Shaping a minibinder against a Lactococcus muramidase

The binder covers a largely hydrophobic, helical surface near the C-terminal end of the target sequence, bordered by a strand and a loop. The target is a Lactococcus muramidase, possibly a single domain of it, and the binder has 87 residues. All structures are computed, and each mutation's effect is judged from the predicted interface, not measured.

Target: MTKAILISGTENTGKTTAINNLYDYYTSKKGRKAKVLYKFPKHPNPKHPDISAILEYEVNSEKKLVVLISIGDSKDDIINQNNNIVDELKKRSKVTKDVDYWIFTSRTTRANYSTAISIATALDHDYTEYPTLDAYYKKLSSPFIKYSLSKINLINSLFIDNIISSEML

Starting binder: MSKKEEFIRKLLKEFGTGESVVESLLSELADKLLKGELTEEEAIRKFVKVVSKEYKEKGGKYPEEFKKALYLLLMFFDAVEEIKKEQ

Structure prediction before any mutation:
């Protein structure tokens, strides 16, 4: 049964960083020591850090399959990246139901977000959404409060630890 | 009622969380931060863990309430700094 996790937020709020941190967690020796079945792009590009990946790891002698997708800026990017992963799974004789965790991102713009919700719902009716913060939340941008970018970035970076602890136990 | 408690209650009222666990947690974190017994990173990690667990237990589909709780944490740190200046 697939668990879908949607990381949503405005541009430059660390969504791609979250996916890359999950990739590093899963593939690290201190994490899950996952085997990389597929990764695009093969080599990191700091100017275009988006990745998509299929990872396999073992817990208590049971194999687990994880999909990580960092999405570009458009509805078409979300659709294309998720469909490409479905195709890559098929090349490896797997279907979406074989995936234990499907973790992907979206912006909160209307078409992008509604498309992401449709994909998450199709994968898992009980999907979980984890929003990222930006520096200016209008309801909280009173004259008292100026949000520290360093604290925002810390909260967003610690978001991954929370996903790991609440979803992967 | 101390100045700290009044300010925290005012923030909680304004931003509509009403969760007793959140209010109790913020009071505890404030005490420890003011005493130097806790770093801001440790406080953030503790708060995010509690709020995220609560959010997931409620279905994990109301991201605006989750964001409000996390923004409340940011305002909380500003409030703690103001209290430190007065000491």
């Amino acid at each position: 049964m697939t668990k879908a996790i949607l990381i949503s937020g405005t541009e430059n709020t660390g969504k791609t960083t979250a996916i890359n941190n999950l990739y590093d967690y899963y593939t690290s020796k201190k994490g899950r020591k996952a085997k990389v079945l597929y990764k695009f792009p093969k080599h990191p590009n700091p100017k275009h850090p988006d990745i998509s990946a299929i990872l396999e790891y073992e817990v208590n002698s049971e194999k687990k399959l994880v999909v990580l997708i960092s999405i570009g800026d458009s509805k078409d990017d979300i659709i294309n990246q998720n469909n490409n992963i479905v195709d890559e799974l098929k090349k490896r004789s797997k279907v979406t139901k074989d995936v234990d965790y499907w973790i992907f991102t979206s912006r909160t713009t209307r078409a992008n977000y509604s498309t992401a919700i449709s994909i998450a719902t199709a994968l898992d009716h009980d999907y979980t959404e984890y929003p990222t913060l930006d520096a200016y939340y209008k309801k909280l941008s009173s004259p008292f409060i100026k949000y520290s970018l360093s604290k925002i970035n810390l909260i967003n970076s610690l978001f991954i630890d929370n996903i790991i602890s609440s979803e992967m136990l | 009622m101390s100045k700290k408690e009044e300010f925290i209650r005012k923030l909680l009222k304004e931003f509509g969380t009403g969760e007793s666990v959140v209010e109790s947690l913020l009071s505890e974190l404030a005490d420890k931060l003011l005493k130097g017994e806790l770093t801001e990173e440790e406080a953030i990690r503790k708060f995010v863990k509690v709020v995220s667990k609560e959010y997931k237990e409620k279905g994990g589909k109301y991201p605006e309430e989750f964001k409000k709780a996390l923004y409340l944490l940011l305002m909380f740190f500003d409030a703690v700094e103001e209290i430190k200046k007065e000491q």

Mutations always refer to the binder. Each candidate is compared with the parent sequence, the best design so far.

Q: Tyr71, in helix 4, packs against target Leu133, Tyr137, Leu140 and Tyr147 and hydrogen-bonds to Asp134. What does p.Tyr71Ser do?

A: It is predicted to be deleterious. Serine only grazes target Leu133 and Tyr137, probably being too short to replace the ring's packing or reach Asp134.

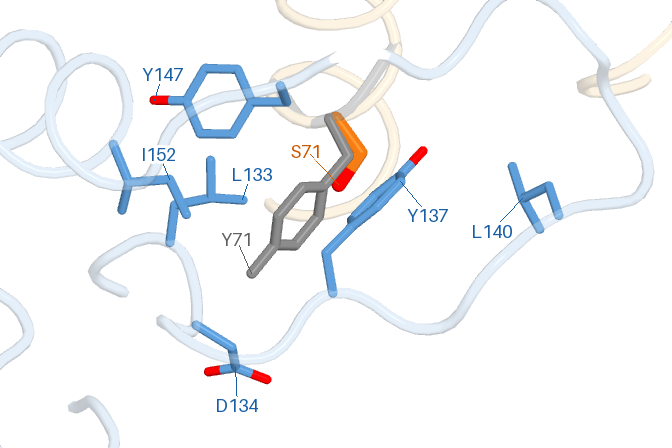
p.Tyr71Ser near target Leu133, Tyr137 and Leu140, with the old side chain gray, the new one orange and target residues blue. Only one of the repeated predictions is pictured each time, with dashes for its possible hydrogen bonds; some don't hold up in repeat predictions, and the text doesn't count them.

Q: In helix 4, Lys67 rests on target Pro131 and Leu133, and Lys68 on Tyr137, near the like-charged Lys139. What about p.Lys67Pro + p.Lys68Gly?

A: The pair is predicted to be strongly deleterious. The binder can no longer be placed reliably. Proline and glycine both tend to destabilize helices, and either or both could be responsible.

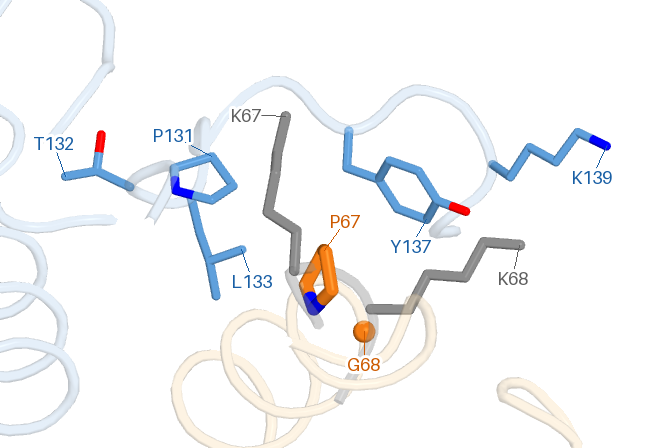
p.Lys67Pro + p.Lys68Gly beside target Pro131, Leu133, Tyr137 and Lys139.

Q: Glu40, in helix 3, forms a salt bridge with target Lys151, while Asp78, in helix 4, brushes Ile145 and Lys146. How does p.Glu40Asp + p.Asp78Asn fare?

A: It is predicted to be beneficial and becomes the parent sequence. Asp40 keeps the bridge and also packs against target Lys151, while Asn78 just skims Lys146. The shorter acid may fit more snugly, but neither mutation is tested alone.

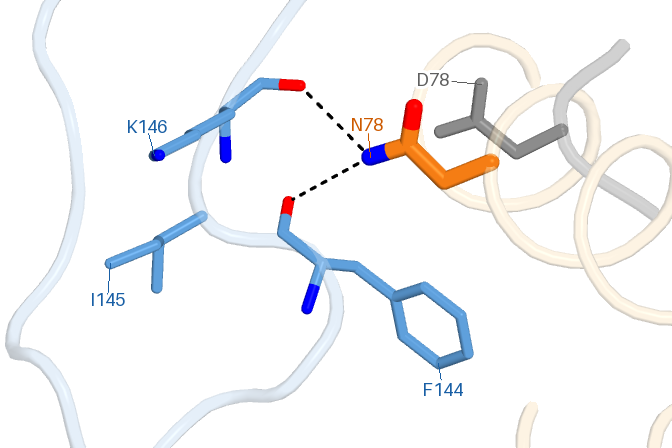
p.Asp78Asn near target Phe144, Ile145 and Lys146.

Q: Neighboring Glu41 lies against target Leu154. What follows from p.Glu41Asp?

A: The prediction is deleterious. Asp41 still meets Leu154, but binder Met75 loses target Tyr147. Aspartate's lower helix propensity may matter, since the local contact explains little.

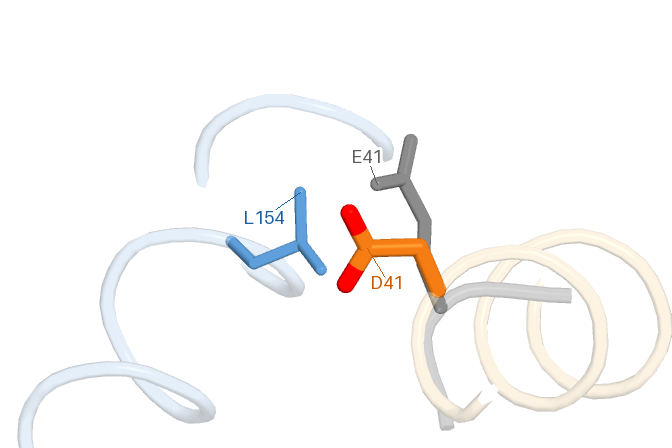
p.Glu41Asp beside target Leu154.

Q: Leu73, in helix 4, has no consistent target contact. What is the effect of p.Leu73Gln?

A: This mutation is predicted to be deleterious. Gln73 lightly touches target Ile155. A polar amide may suit this hydrophobic edge poorly, or weaken the binder's own packing.

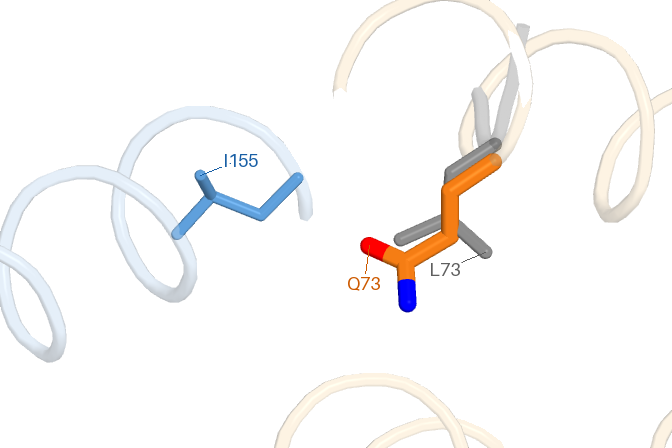
p.Leu73Gln near target Ile155.

Q: Lys61, in a loop, hydrogen-bonds to the backbone of target His125 and lies against Asp126 and Tyr127. Pro63, starting helix 4, meets target Glu129 and Pro131. What does p.Lys61Pro + p.Pro63Lys do?

A: A strongly deleterious effect is predicted. Pro61 makes no lasting contact, Lys63 keeps only target Glu129, and binder Gly60 loses its backbone hydrogen bond to that residue. Moving the proline plausibly reshapes the turn.

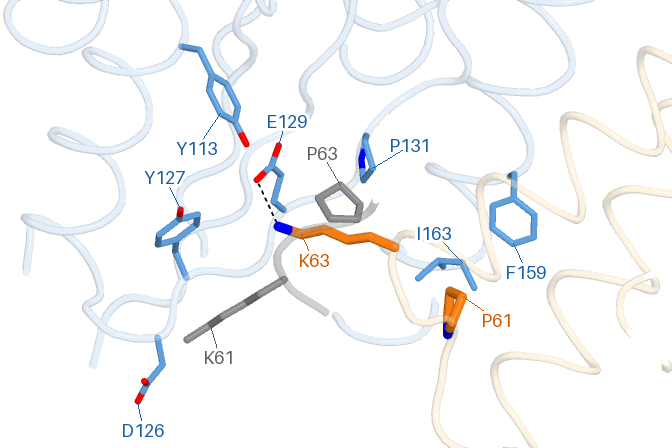
p.Lys61Pro + p.Pro63Lys near target Asp126, Tyr127, Glu129 and Pro131.

Q: Leu70, in helix 4, nestles against target Leu133, Ile155 and Phe159. How does p.Leu70Phe compare?

A: It is predicted to be beneficial and is carried forward. Phenylalanine meets the same three residues, its larger ring probably filling this hydrophobic patch better. Binder Lys56 gains a hydrogen bond to the backbone of target Ser166, while binder Ser52 loses one to Asn162.

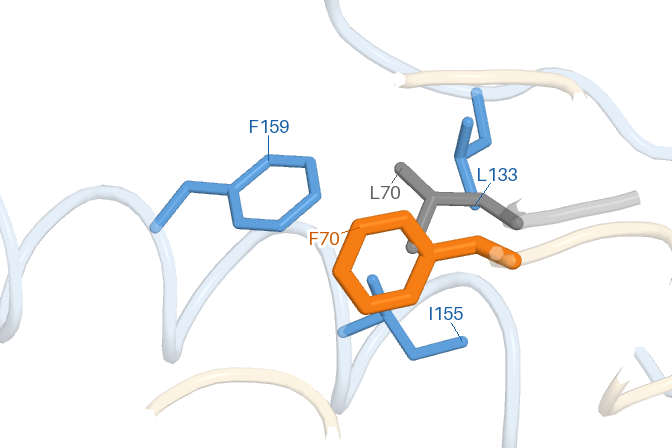
p.Leu70Phe against target Leu133, Ile155 and Phe159.

Q: Phe77, further along helix 4, leans on target Lys151. What happens with p.Phe77Ile?

A: The change is predicted to be neutral, so the parent sequence stays. Isoleucine keeps the contact, suggesting that either nonpolar side chain can cover the lysine's hydrocarbon stem.

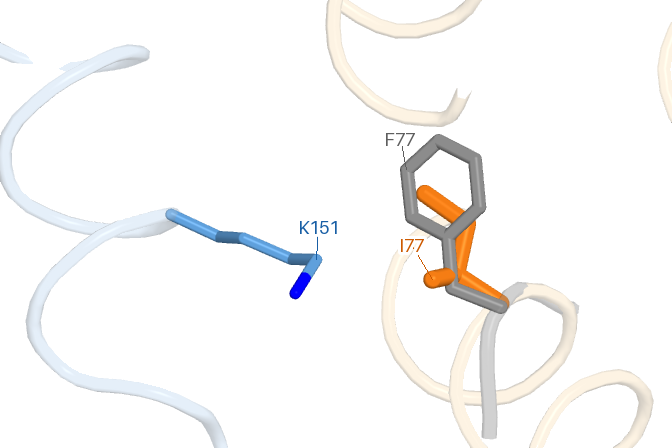
p.Phe77Ile beside target Lys151.

Q: Lys68 now only grazes target Tyr137. What about p.Lys68Thr?

A: It is predicted to be deleterious. Threonine makes the same faint contact, while binder Tyr55 and Lys56 lose hydrogen bonds to the target backbone. Threonine's branched side chain suits helices less well and may disturb helix 4.

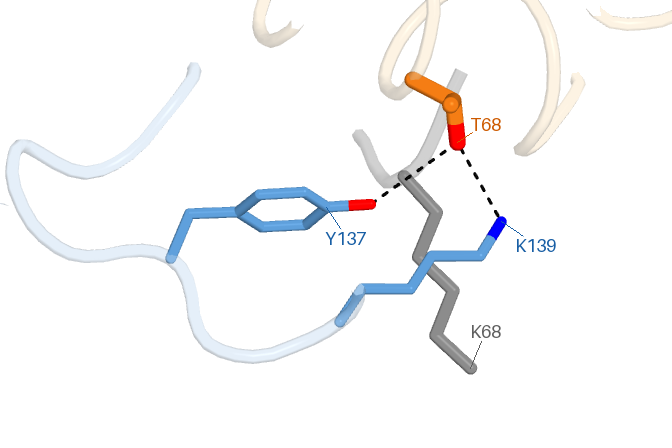
p.Lys68Thr near target Tyr137 and Lys139.

Q: Pro63 sits against target Glu129 and Pro131. What does p.Pro63Ile do by itself?

A: The predicted effect is deleterious. Ile63 retains only Pro131, and binder Tyr55 and Gly60 also lose contacts with target Glu129. Proline may help set the geometry at the start of helix 4.

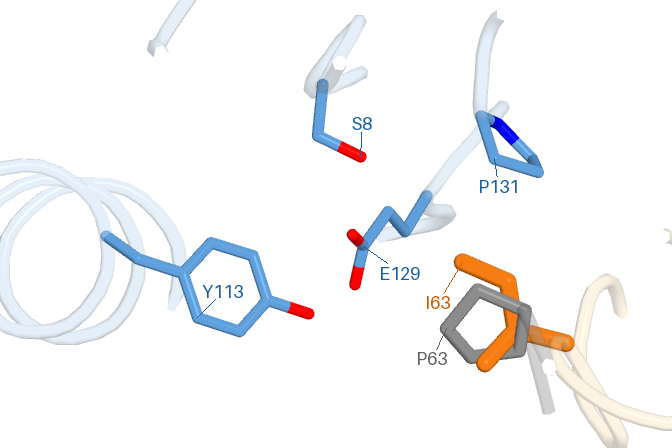
p.Pro63Ile beside target Glu129 and Pro131.

Q: Gly60, in the loop, makes a backbone-to-backbone hydrogen bond with target Glu129. How does p.Gly60Leu fare?

A: It is predicted to be beneficial, giving a new parent sequence. Leu60 has no persistent target contact, and the binder shifts, giving up its hydrogen bonds to Glu129 and Ser166. Binder Ile44 now packs against target Ile155, Val51 against Phe159, and Ser52 again hydrogen-bonds to Asn162. The gain seems indirect, perhaps because leucine restricts the loop to a different shape.

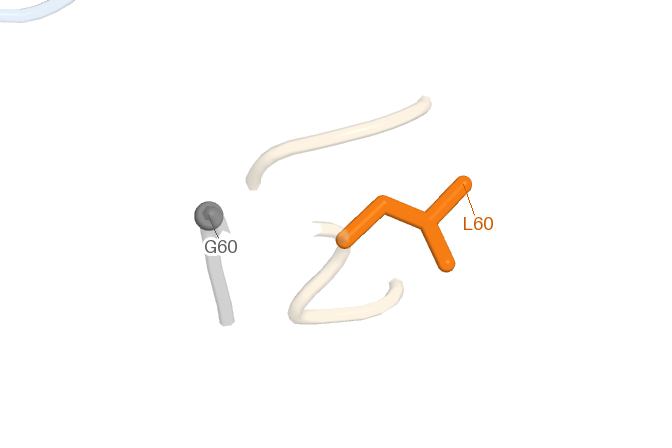
p.Gly60Leu, with the old binder overlaid on the new pose.

Q: Lys56, in helix 3, now rests on target Ser166. What follows from p.Lys56Leu?

A: This candidate is predicted to be strongly deleterious. Leu56 touches target Ile163 as well as Ser166, but binder Tyr62 loses Leu133, Ile160 and Ile163. Leucine may compete for space that the tyrosine uses better.

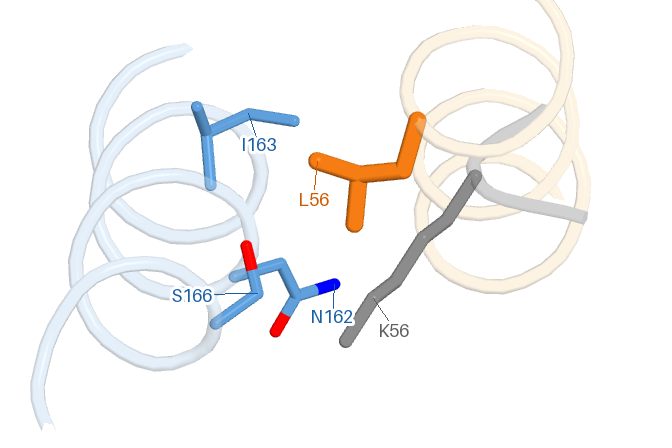
p.Lys56Leu near target Asn162, Ile163 and Ser166.

Q: Leu60 has no lasting target contact, and Met75, in helix 4, skims target Phe144. What does p.Leu60Gly + p.Met75Val do?

A: Together they are predicted to be strongly deleterious. Val75 packs against target Ile145, Gly60 does not recover its hydrogen bond, and binder Tyr62 loses target Ile160. Undoing the earlier loop mutation probably contributes, though valine's share is unknown.

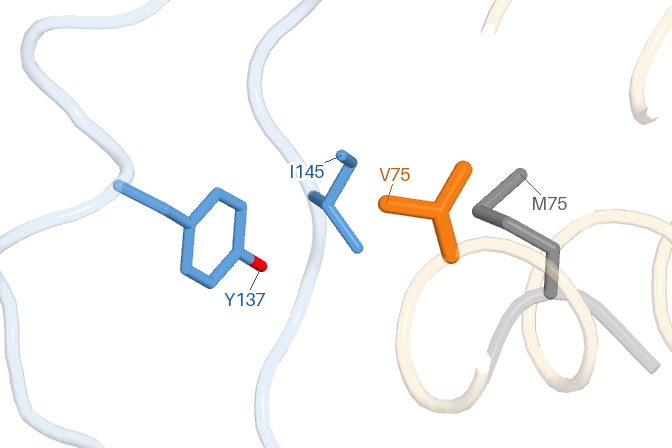
p.Met75Val near target Tyr137 and Ile145.

Q: Phe15, in helix 1, has no consistent target contact in this parent sequence, and Phe77 leans on target Lys151. What about p.Phe15Tyr + p.Phe77Ile?

A: The prediction is strongly deleterious. Tyr15 brushes target Ser141 and Ser142, and Ile77 keeps Lys151. However, the binder shifts, and its Tyr62 loses packing with target Tyr130 and a hydrogen bond to the Pro131 backbone, which may account for the drop.

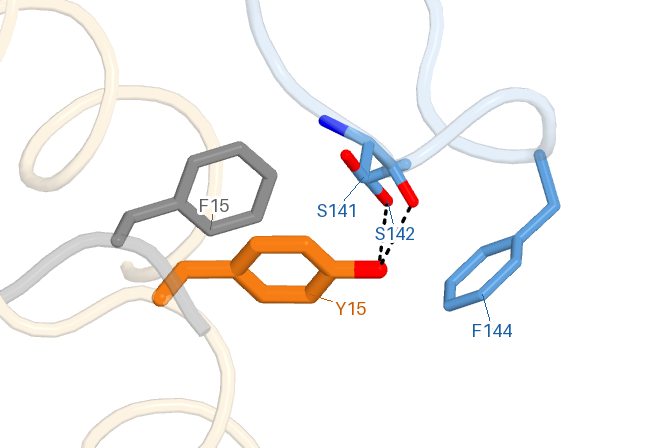
p.Phe15Tyr near target Ser141, Ser142 and Phe144, with the old binder overlaid on the new pose.

Q: Phe15 makes no stable contact with the target. What does p.Phe15Tyr do alone?

A: It is predicted to be neutral and is not kept. Tyr15 also stays clear of the target. The preceding loss may therefore reflect the combination, or p.Phe77Ile itself, which is neutral only as tested on an earlier parent sequence.

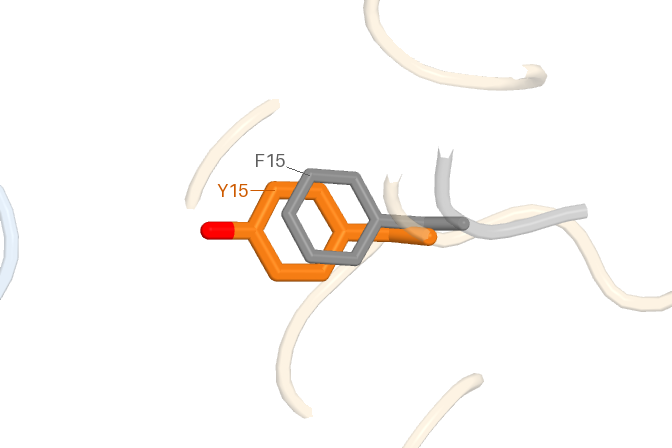
p.Phe15Tyr, with no target residue close enough to draw.

Q: Tyr62, in the loop, packs against target Tyr130, Pro131, Leu133, Ile160 and Ile163 and hydrogen-bonds to the Pro131 backbone. Lys67 rests on target Leu133. How does p.Tyr62Asp + p.Lys67Glu fare?

A: The pair is predicted to be strongly deleterious. Glu67 keeps Leu133, but Asp62 holds none of the tyrosine's contacts. A small acid in a hydrophobic site is the likelier cause, although the charge reversal at 67 may contribute.

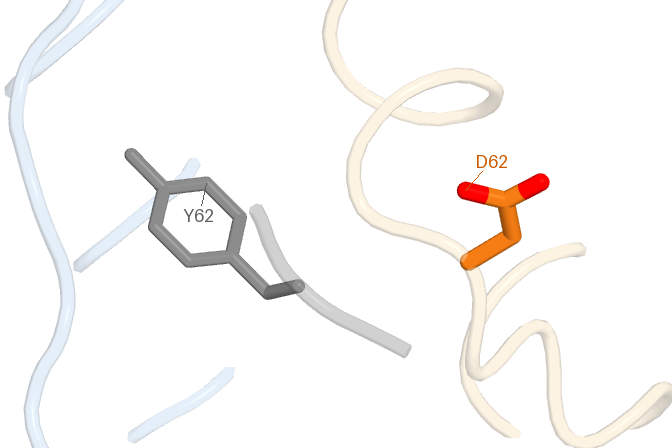
p.Tyr62Asp, with the old binder overlaid on the new pose.

The best design carries p.Glu40Asp + p.Gly60Leu + p.Leu70Phe + p.Asp78Asn. Its predicted interface is confident and far better than the starting one.

Final binder: MSKKEEFIRKLLKEFGTGESVVESLLSELADKLLKGELTDEEAIRKFVKVVSKEYKEKGLKYPEEFKKAFYLLLMFFNAVEEIKKEQ

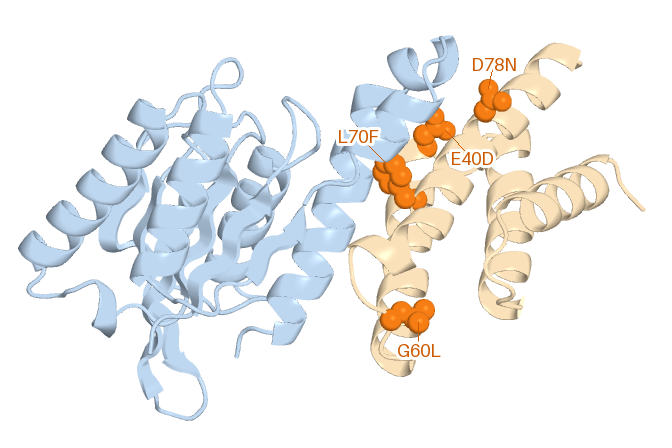
The final complex, with the target pale blue, the binder pale orange and the changed side chains as orange spheres.

The predictions favor a binder that covers this target's hydrophobic surface with two helices and their connecting loop. Large aromatics suit the center: binder Tyr62 against target Tyr130, Pro131, Leu133, Ile160 and Ile163; Phe70 against Leu133, Ile152 and Ile155; and Tyr71 against Tyr137 and Leu140. Nonpolar binder residues Ile44, Val48, Val51, Phe66, Leu73 and Leu74 extend the cover across target Ile152, Leu154, Ile155, Leu158 and Phe159. At the rim, an acid at binder position 40 pairs with target Lys151, and binder Ser52 hydrogen-bonds to Asn162.

The predictions also favor keeping binder Glu41, Lys56, Pro63 and Lys68, and choosing leucine over glycine at 60. Positions 15 and 77 each tolerate a conservative swap, but not both together. Avoid small or polar replacements for the hydrophobic residues, helix breakers within helix 4, and mutations that dislodge Tyr62.